# Nanobody variants against the Maedi visna virus RNase H domain

The target is the RNase H type-1 domain of the Maedi visna virus Gag-Pol polyprotein.

Target sequence: VVPGPTYYTDGGKKNGRGSLGYITSTGEKFRIHEEGTNQQLELRAIEEACKQGPEKMNIVTDSRYAYEFMLRNWDEEVIRNPIQARIMELVHNKEKIGVHWVPGHKGIPQNEEIDRYISEIFL

Starting nanobody, numbered sequentially rather than by an antibody scheme: EVQLVESGGGLVQPGGSLRLSCAASGFTFSRYSMSWVRQAPGKGLEWIGRISLTGSTSYNPSLESLVTISRDNSKNTLYLQMNSLRAEDTATYYCARERKIIFGGEDEYAYWGQGTTVTVSS

This is the structural model for those sequences.
């Protein structure tokens, strides 16, 4: 855990309609409707968290895909995915970013809260 | 390949000044925070200070009046200016690149230089 706020991110589809967003350890919330694959929406949620977040922050994701992307050594890798490339530019401008994976749908309160929050955009 | 190479160490008289350099290669230097750490003979590591990717500095309070950290991103070089040196400042001085992305309980530093030795003696 890095000193700084934690951004609990999520992205996904419900009934063919996509959404993404985050909630923070300091009480901020963000969500939008956006079309894309589940993987794209998970990455986009992380992108939005990085855009808003301070120089020192934490990301929590239940996406193994997004987590594994963040583990890579980006100094030497060519990134062809445009969302991944934008995230890496944002990360390069951070002082420090903690990245944490949690299992989805396992009763982790903040992960369940963000899942509900982004799903409710369609209600 | 990430490399950090310190230079500028040597023998200096008490009360003297010295500037150490750390040449960086194999990564985008301007995107990383950097630290200086030292180890006196027979002692543990002592953190000296750091400089963020944007140039903000932070120092060990016990050394703050004696040291200045700077960076020159156009030369991929980190500097440590030391003044009013004393025999107790005799140590091997290391630069380190701070990790940007942290997973679990990883150490703060991924890459270290080999060190440059400063000896303060008459």
């Amino acid at each position: 855990v890095v000193p700084g706020p934690t951004y609990y991110t999520d992205g996904g589809k419900k009934n063919g309609r996509g959404s993404l967003g985050y909630i923070t350890s300091t009480g901020e919330k963000f969500r939008i409707h956006e079309e894309g694959t589940n993987q794209q929406l998970e990455l986009r949620a992380i992108e939005e968290a990085c855009k808003q977040g301070p120089e020192k922050m934490n990301i929590v994701t239940d996406s193994r895909y997004a987590y594994e992307f963040m583990l890579r050594n980006w100094d030497e890798e060519v990134i062809r995915n445009p969302i991944q490339a934008r995230i890496m530019e944002l990360v390069h401008n951070k002082e420090k970013i903690g990245v944490h994976w949690v299992p989805g749908h396992k009763g982790i309160p903040q992960n369940e809260e963000i899942d509900r929050y982004i799903s409710e955009i369609f209600l | 390949e990430v490399q950090l190479v310190e230079s500028g160490g040597g023998l200096v008289q008490p009360g003297g000044s010295l500037r150490l350099s750390c040449a960086a290669s194999g990564f985008t230097f301007s995107r990383y925070s950097m630290s200086w750490v030292r180890q006196a003979p027979g002692k543990g590591l002592e953190w000296i200070g750091r400089i963020s990717l944007t140039g903000s500095t932070s120092y060990n309070p016990s050394l703050e009046s004696l040291v200045t950290i700077s960076r020159d991103n156009s030369k991929n070089t980190l500097y440590l200016q030391m003044n009013s040196l004393r025999a107790e400042d005799t140590a091997t001085y290391y630069c380190a690149r701070e990790r940007k992305i942290i997973f679990g309980g990883e150490d703060e530093y991924a890459y270290w230089g080999q060190g440059t030795t400063v000896t303060v003696s008459s």

All structures and binding outcomes here are a model's predictions, not experimental measurements.

## 1. Leucine in place of Arg31

In the starting nanobody, the first template, Arg31 of CDR1 forms a salt bridge with target Glu89 and rests against target His92. With leucine, the design is about as likely to bind, by the model, and the template stays. Leucine keeps the histidine contact without the bridge, suggesting that the charge is dispensable.

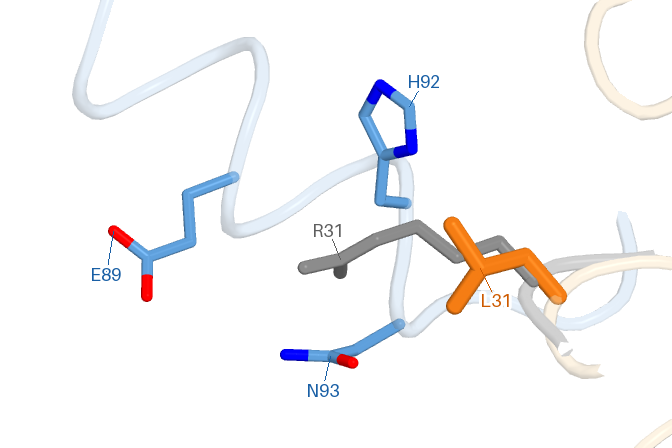
Leucine (orange) in place of Arg31 (gray), with target Glu89, His92 and Asn93 (blue). Only one of the repeated predictions is pictured each time, with dashes for its possible hydrogen bonds; the text follows the consensus of the predictions, so the two can differ.

## 2. Alanine in place of Glu108

Glu108 in CDR3 pairs with the opposite charge of target Lys96. Alanine leaves the predicted likelihood of binding essentially unchanged and is not kept. The model cannot place this design reliably, so contacts offer no explanation.

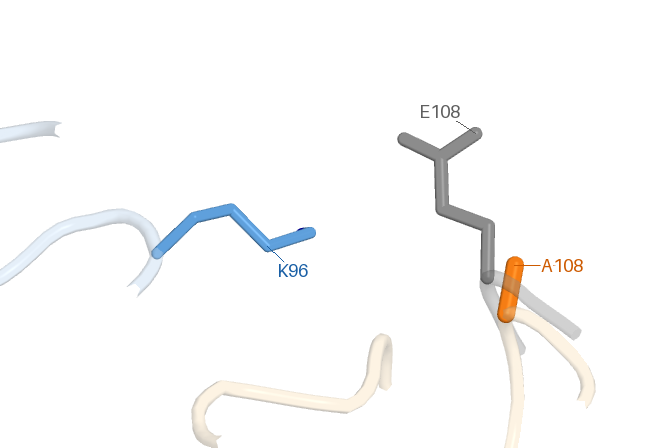
Alanine in place of Glu108, with target Lys96.

## 3. Serine in place of Arg31

This substitution puts a small polar residue where the binder's Arg31 meets target Glu89 and His92. By the model, binding is neither more nor less likely, and arginine stays. Serine also touches target His92, so this position appears to accept quite different side chains.

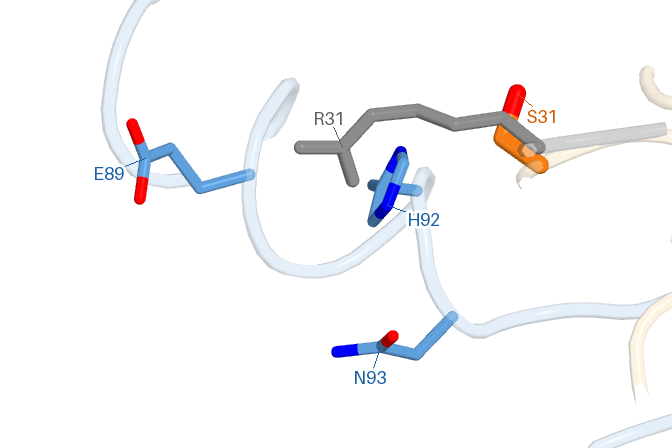
Serine in place of Arg31, with target Glu89, His92 and Asn93.

## 4. Arginine in place of Thr54

Thr54 in CDR2 only grazes Glu55, in a target loop. The arginine design is more likely to bind, by the model, and becomes the template. Arginine forms a salt bridge with target Glu55 and a hydrogen bond to the backbone of target Asn93. A more polar side chain may suit this surface, although no particular bond is shown to be responsible.

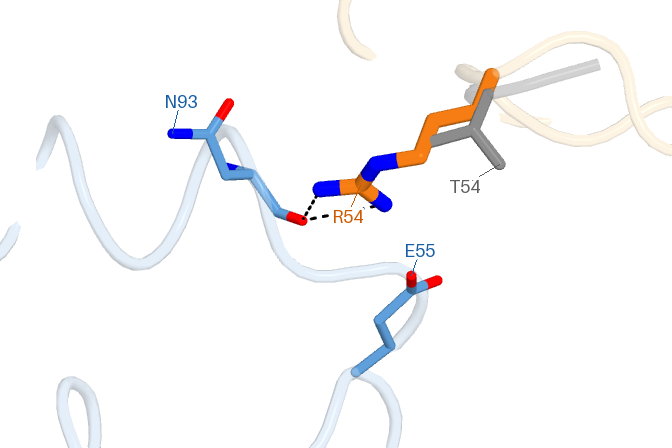
Arginine in place of Thr54, with target Glu55 and Asn93.

## 5. Asparagine in place of Arg54

A neutral amide replaces the binder's new Arg54, which reaches target Glu55 and Asn93. The model finds binding about equally likely, and the template keeps arginine. Asparagine only brushes target Glu55, so the salt bridge alone probably does not explain arginine's advantage over threonine.

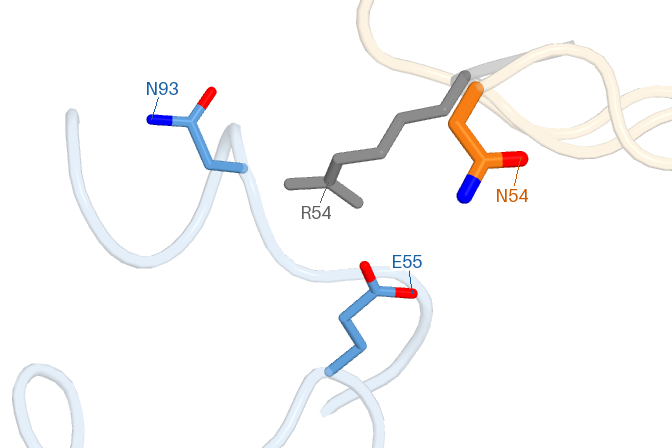
Asparagine in place of Arg54, with target Glu55 and Asn93.

## 6. Aspartate in place of Glu98

Glu98 in CDR3 forms a salt bridge with target Lys96 and lies near the like charge of target Glu95. With aspartate, the design is probably less likely to bind, by the model, and is set aside. The shorter acid hardly reaches the lysine, and binder Arg50 loses its bridge to target Glu95. Length may therefore matter even when charge is preserved.

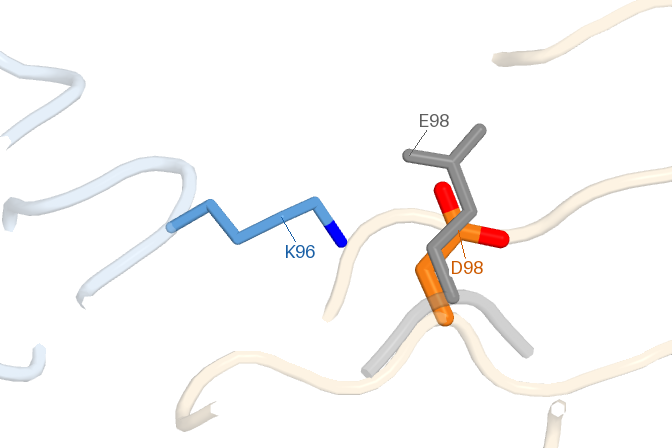
Aspartate in place of Glu98, with target Lys96.

## 7. Valine in place of Phe103

Phe103 in CDR3 lies against a hydrophobic target patch of helix residues Tyr67, Met70 and Leu71 and strand residue Val99. Valine makes binding slightly more likely, by the model, and enters the template. It retains only the contact with target Leu71. The patch apparently needs no aromatic ring, but the reduced contact does not explain the gain.

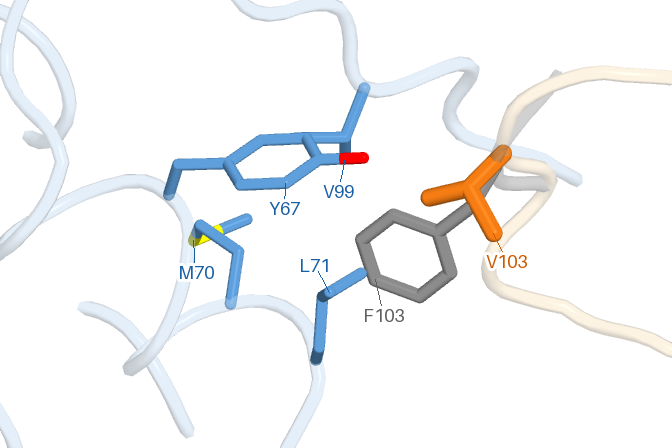
Valine in place of Phe103, with target Tyr67, Met70, Leu71 and Val99.

## 8. Lysine in place of Leu53

Leu53 in CDR2 sits against target Asn93 and Glu95. By the model, the lysine design is far less likely to bind, so leucine stays. No dependable bound arrangement emerges. One possibility is that a charged group fits poorly where leucine packs, despite the acid nearby.

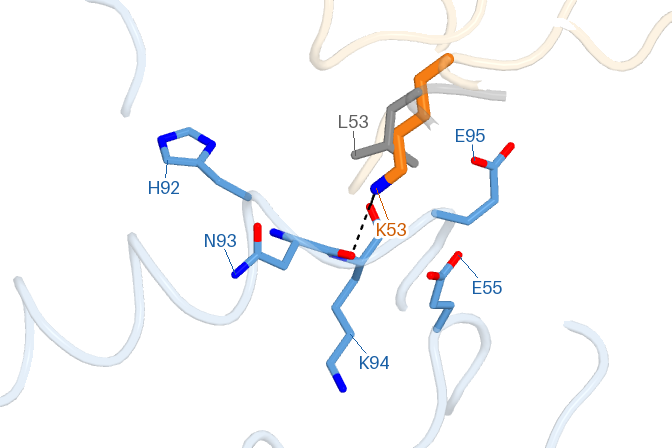
Lysine in place of Leu53, with target Glu55 and His92 through Glu95.

## 9. Phenylalanine in place of Ile102

Ile102 in CDR3 touches target Val2, and its backbone hydrogen-bonds to that of target strand residues Ile97 and Val99. Predicted binding is about as likely with phenylalanine, and the template is unchanged. Phenylalanine preserves these interactions and also touches target Lys96. The tolerance plausibly reflects backbone pairing that either residue can supply.

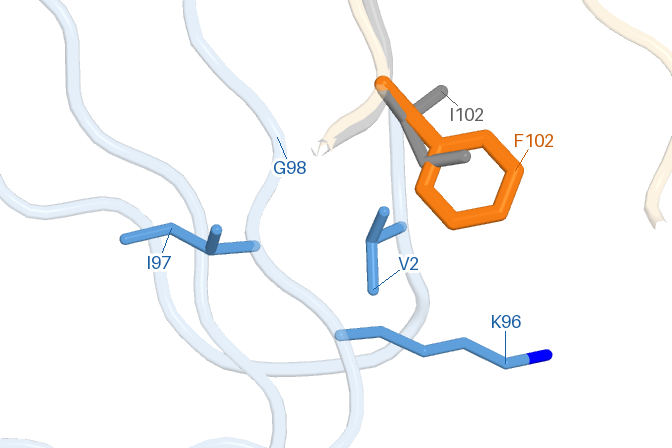
Phenylalanine in place of Ile102, with target Val2, Lys96, Ile97 and Gly98.

## 10. Asparagine in place of Ser52

Ser52 in CDR2 makes only marginal contact with target Glu95. The substitution makes the design more likely to bind, by the model, and is carried forward. Asparagine lies against that glutamate and hydrogen-bonds to it, probably because its amide reaches farther than the serine hydroxyl.

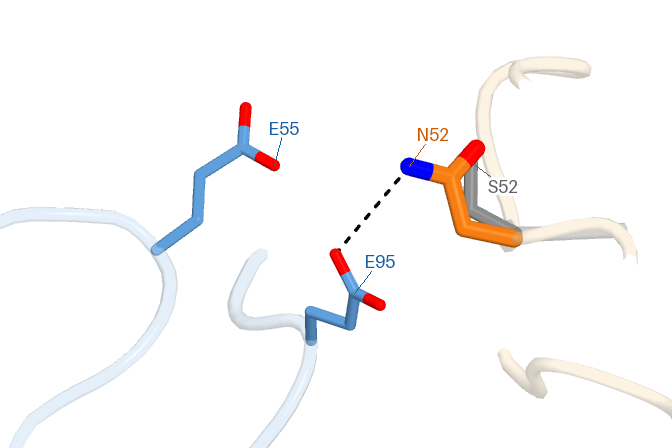
Asparagine in place of Ser52, with target Glu55 and Glu95.

## 11. Leucine in place of Ile101

In the current template, Ile101 of CDR3 lightly touches target Met70, Leu71, Val91, Ile97 and Val99. The model rates the leucine design less likely to bind, and isoleucine remains. Leucine settles against target Met70 and Val99, but binder Lys100 loses its hydrogen bond to target Val91, and binder Leu53 loses contact with target Asn93. The altered branching may shift the surrounding interface.

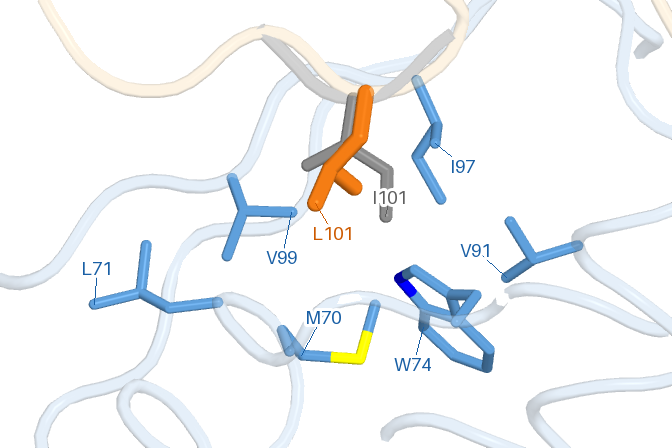
Leucine in place of Ile101, with target Met70, Leu71, Trp74, Val91, Ile97 and Val99.

## 12. Serine in place of Lys100

Lys100 in CDR3 hydrogen-bonds to the backbone of target Val91, His92 and Lys94, leans on that valine, and pairs backbone to backbone with target Ile97. With serine, binding is far less likely, by the model, and the template stands. The design's position on the target is uncertain. Serine presumably lacks the reach and charge to engage the carbonyls at the end of the target helix.

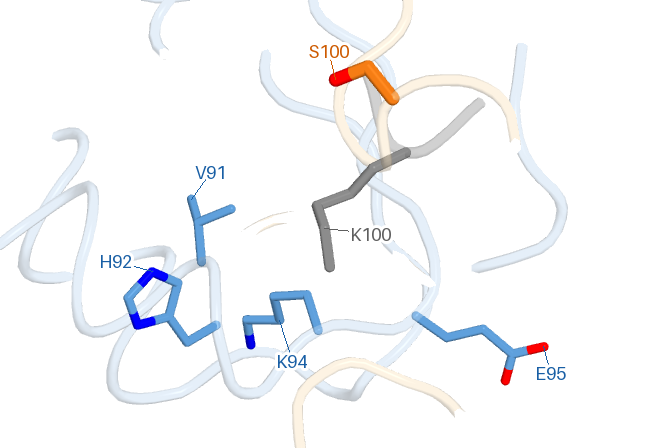
Serine in place of Lys100, with target Val91, His92, Lys94 and Glu95.

## 13. Tyrosine in place of Arg99

Arg99 in CDR3 uses its backbone to hydrogen-bond with target Lys96. The tyrosine design is less likely to bind, by the model, and is not adopted. Tyrosine only skims target Glu95 and Lys96. The backbone bond disappears, as does the bond from binder Lys100 to target Val91, suggesting that the ring changes how the loop sits.

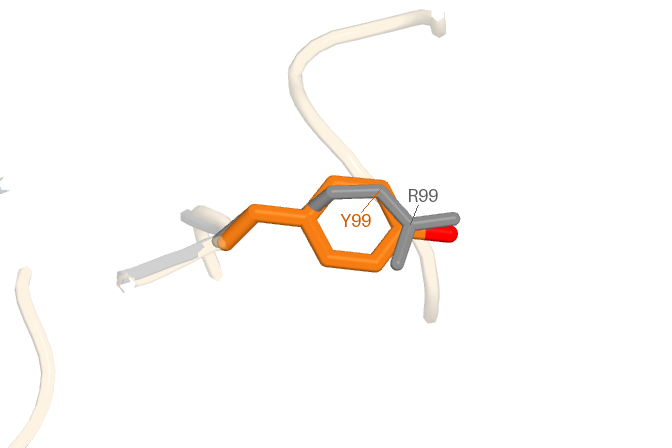
Tyrosine in place of Arg99, with no target residue near enough to draw.

## 14. Leucine in place of Gly104

Gly104 in CDR3 has only glancing contact with target Val1. By the model, leucine makes binding more likely, and it joins the template. It has no consistent target contact itself, but binder Tyr32 now meets target Asp75, and binder Ile101 meets target Ile97. The benefit may be indirect, perhaps through a less flexible loop.

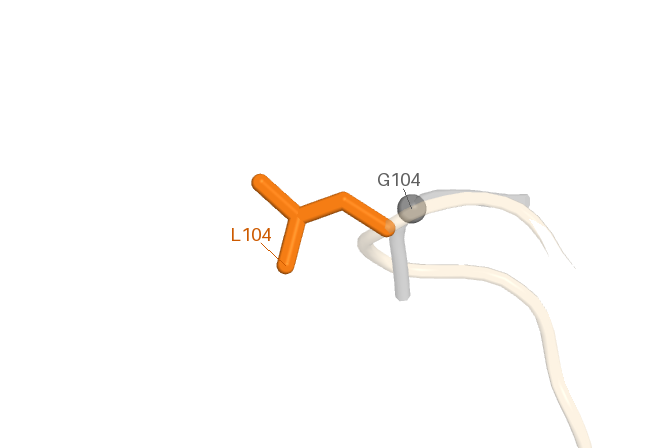
Leucine in place of Gly104, with no target residue near enough to draw.

## The resulting design and the target's preferences

The best design carries Asn52, Arg54, Val103 and Leu104. By the model, it is far more likely to bind than the starting nanobody, with moderate confidence in the predicted interface.

Final sequence: EVQLVESGGGLVQPGGSLRLSCAASGFTFSRYSMSWVRQAPGKGLEWIGRINLRGSTSYNPSLESLVTISRDNSKNTLYLQMNSLRAEDTATYYCARERKIIVLGEDEYAYWGQGTTVTVSS

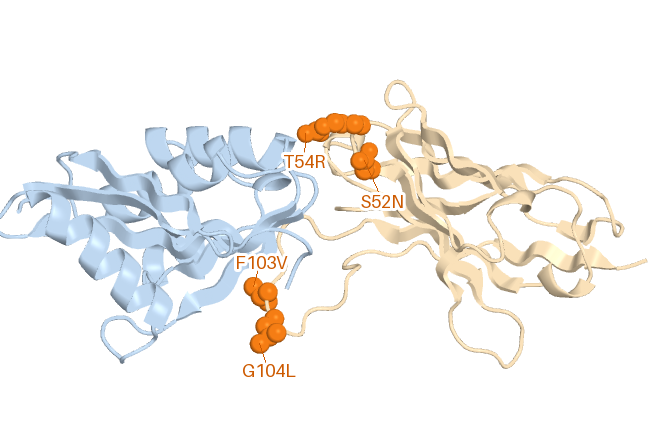
The final complex, with the target pale blue, the binder pale orange and the substituted side chains as orange spheres.

The predictions favor a CDR3 whose backbone, at positions 100 and 102, pairs with the target strand at Ile97 and Val99. In that binder loop, they favor Lys100 to reach the end of the target helix, Ile101 against the hydrophobic surface, Arg99, and probably Glu98 to reach target Lys96. Binder position 102 accepts either hydrophobic residue tried, valine has a slight edge at 103, and leucine is preferred to glycine at 104.

In CDR2, the predictions favor an amide at 52 to bond with target Glu95, nonpolar leucine at 53, and arginine or asparagine at 54. Charge appears optional at binder positions 31 and 108. The predictions weigh most heavily against serine at 100 and lysine at 53, then against leucine at 101 and tyrosine at 99, and less certainly against aspartate at 98.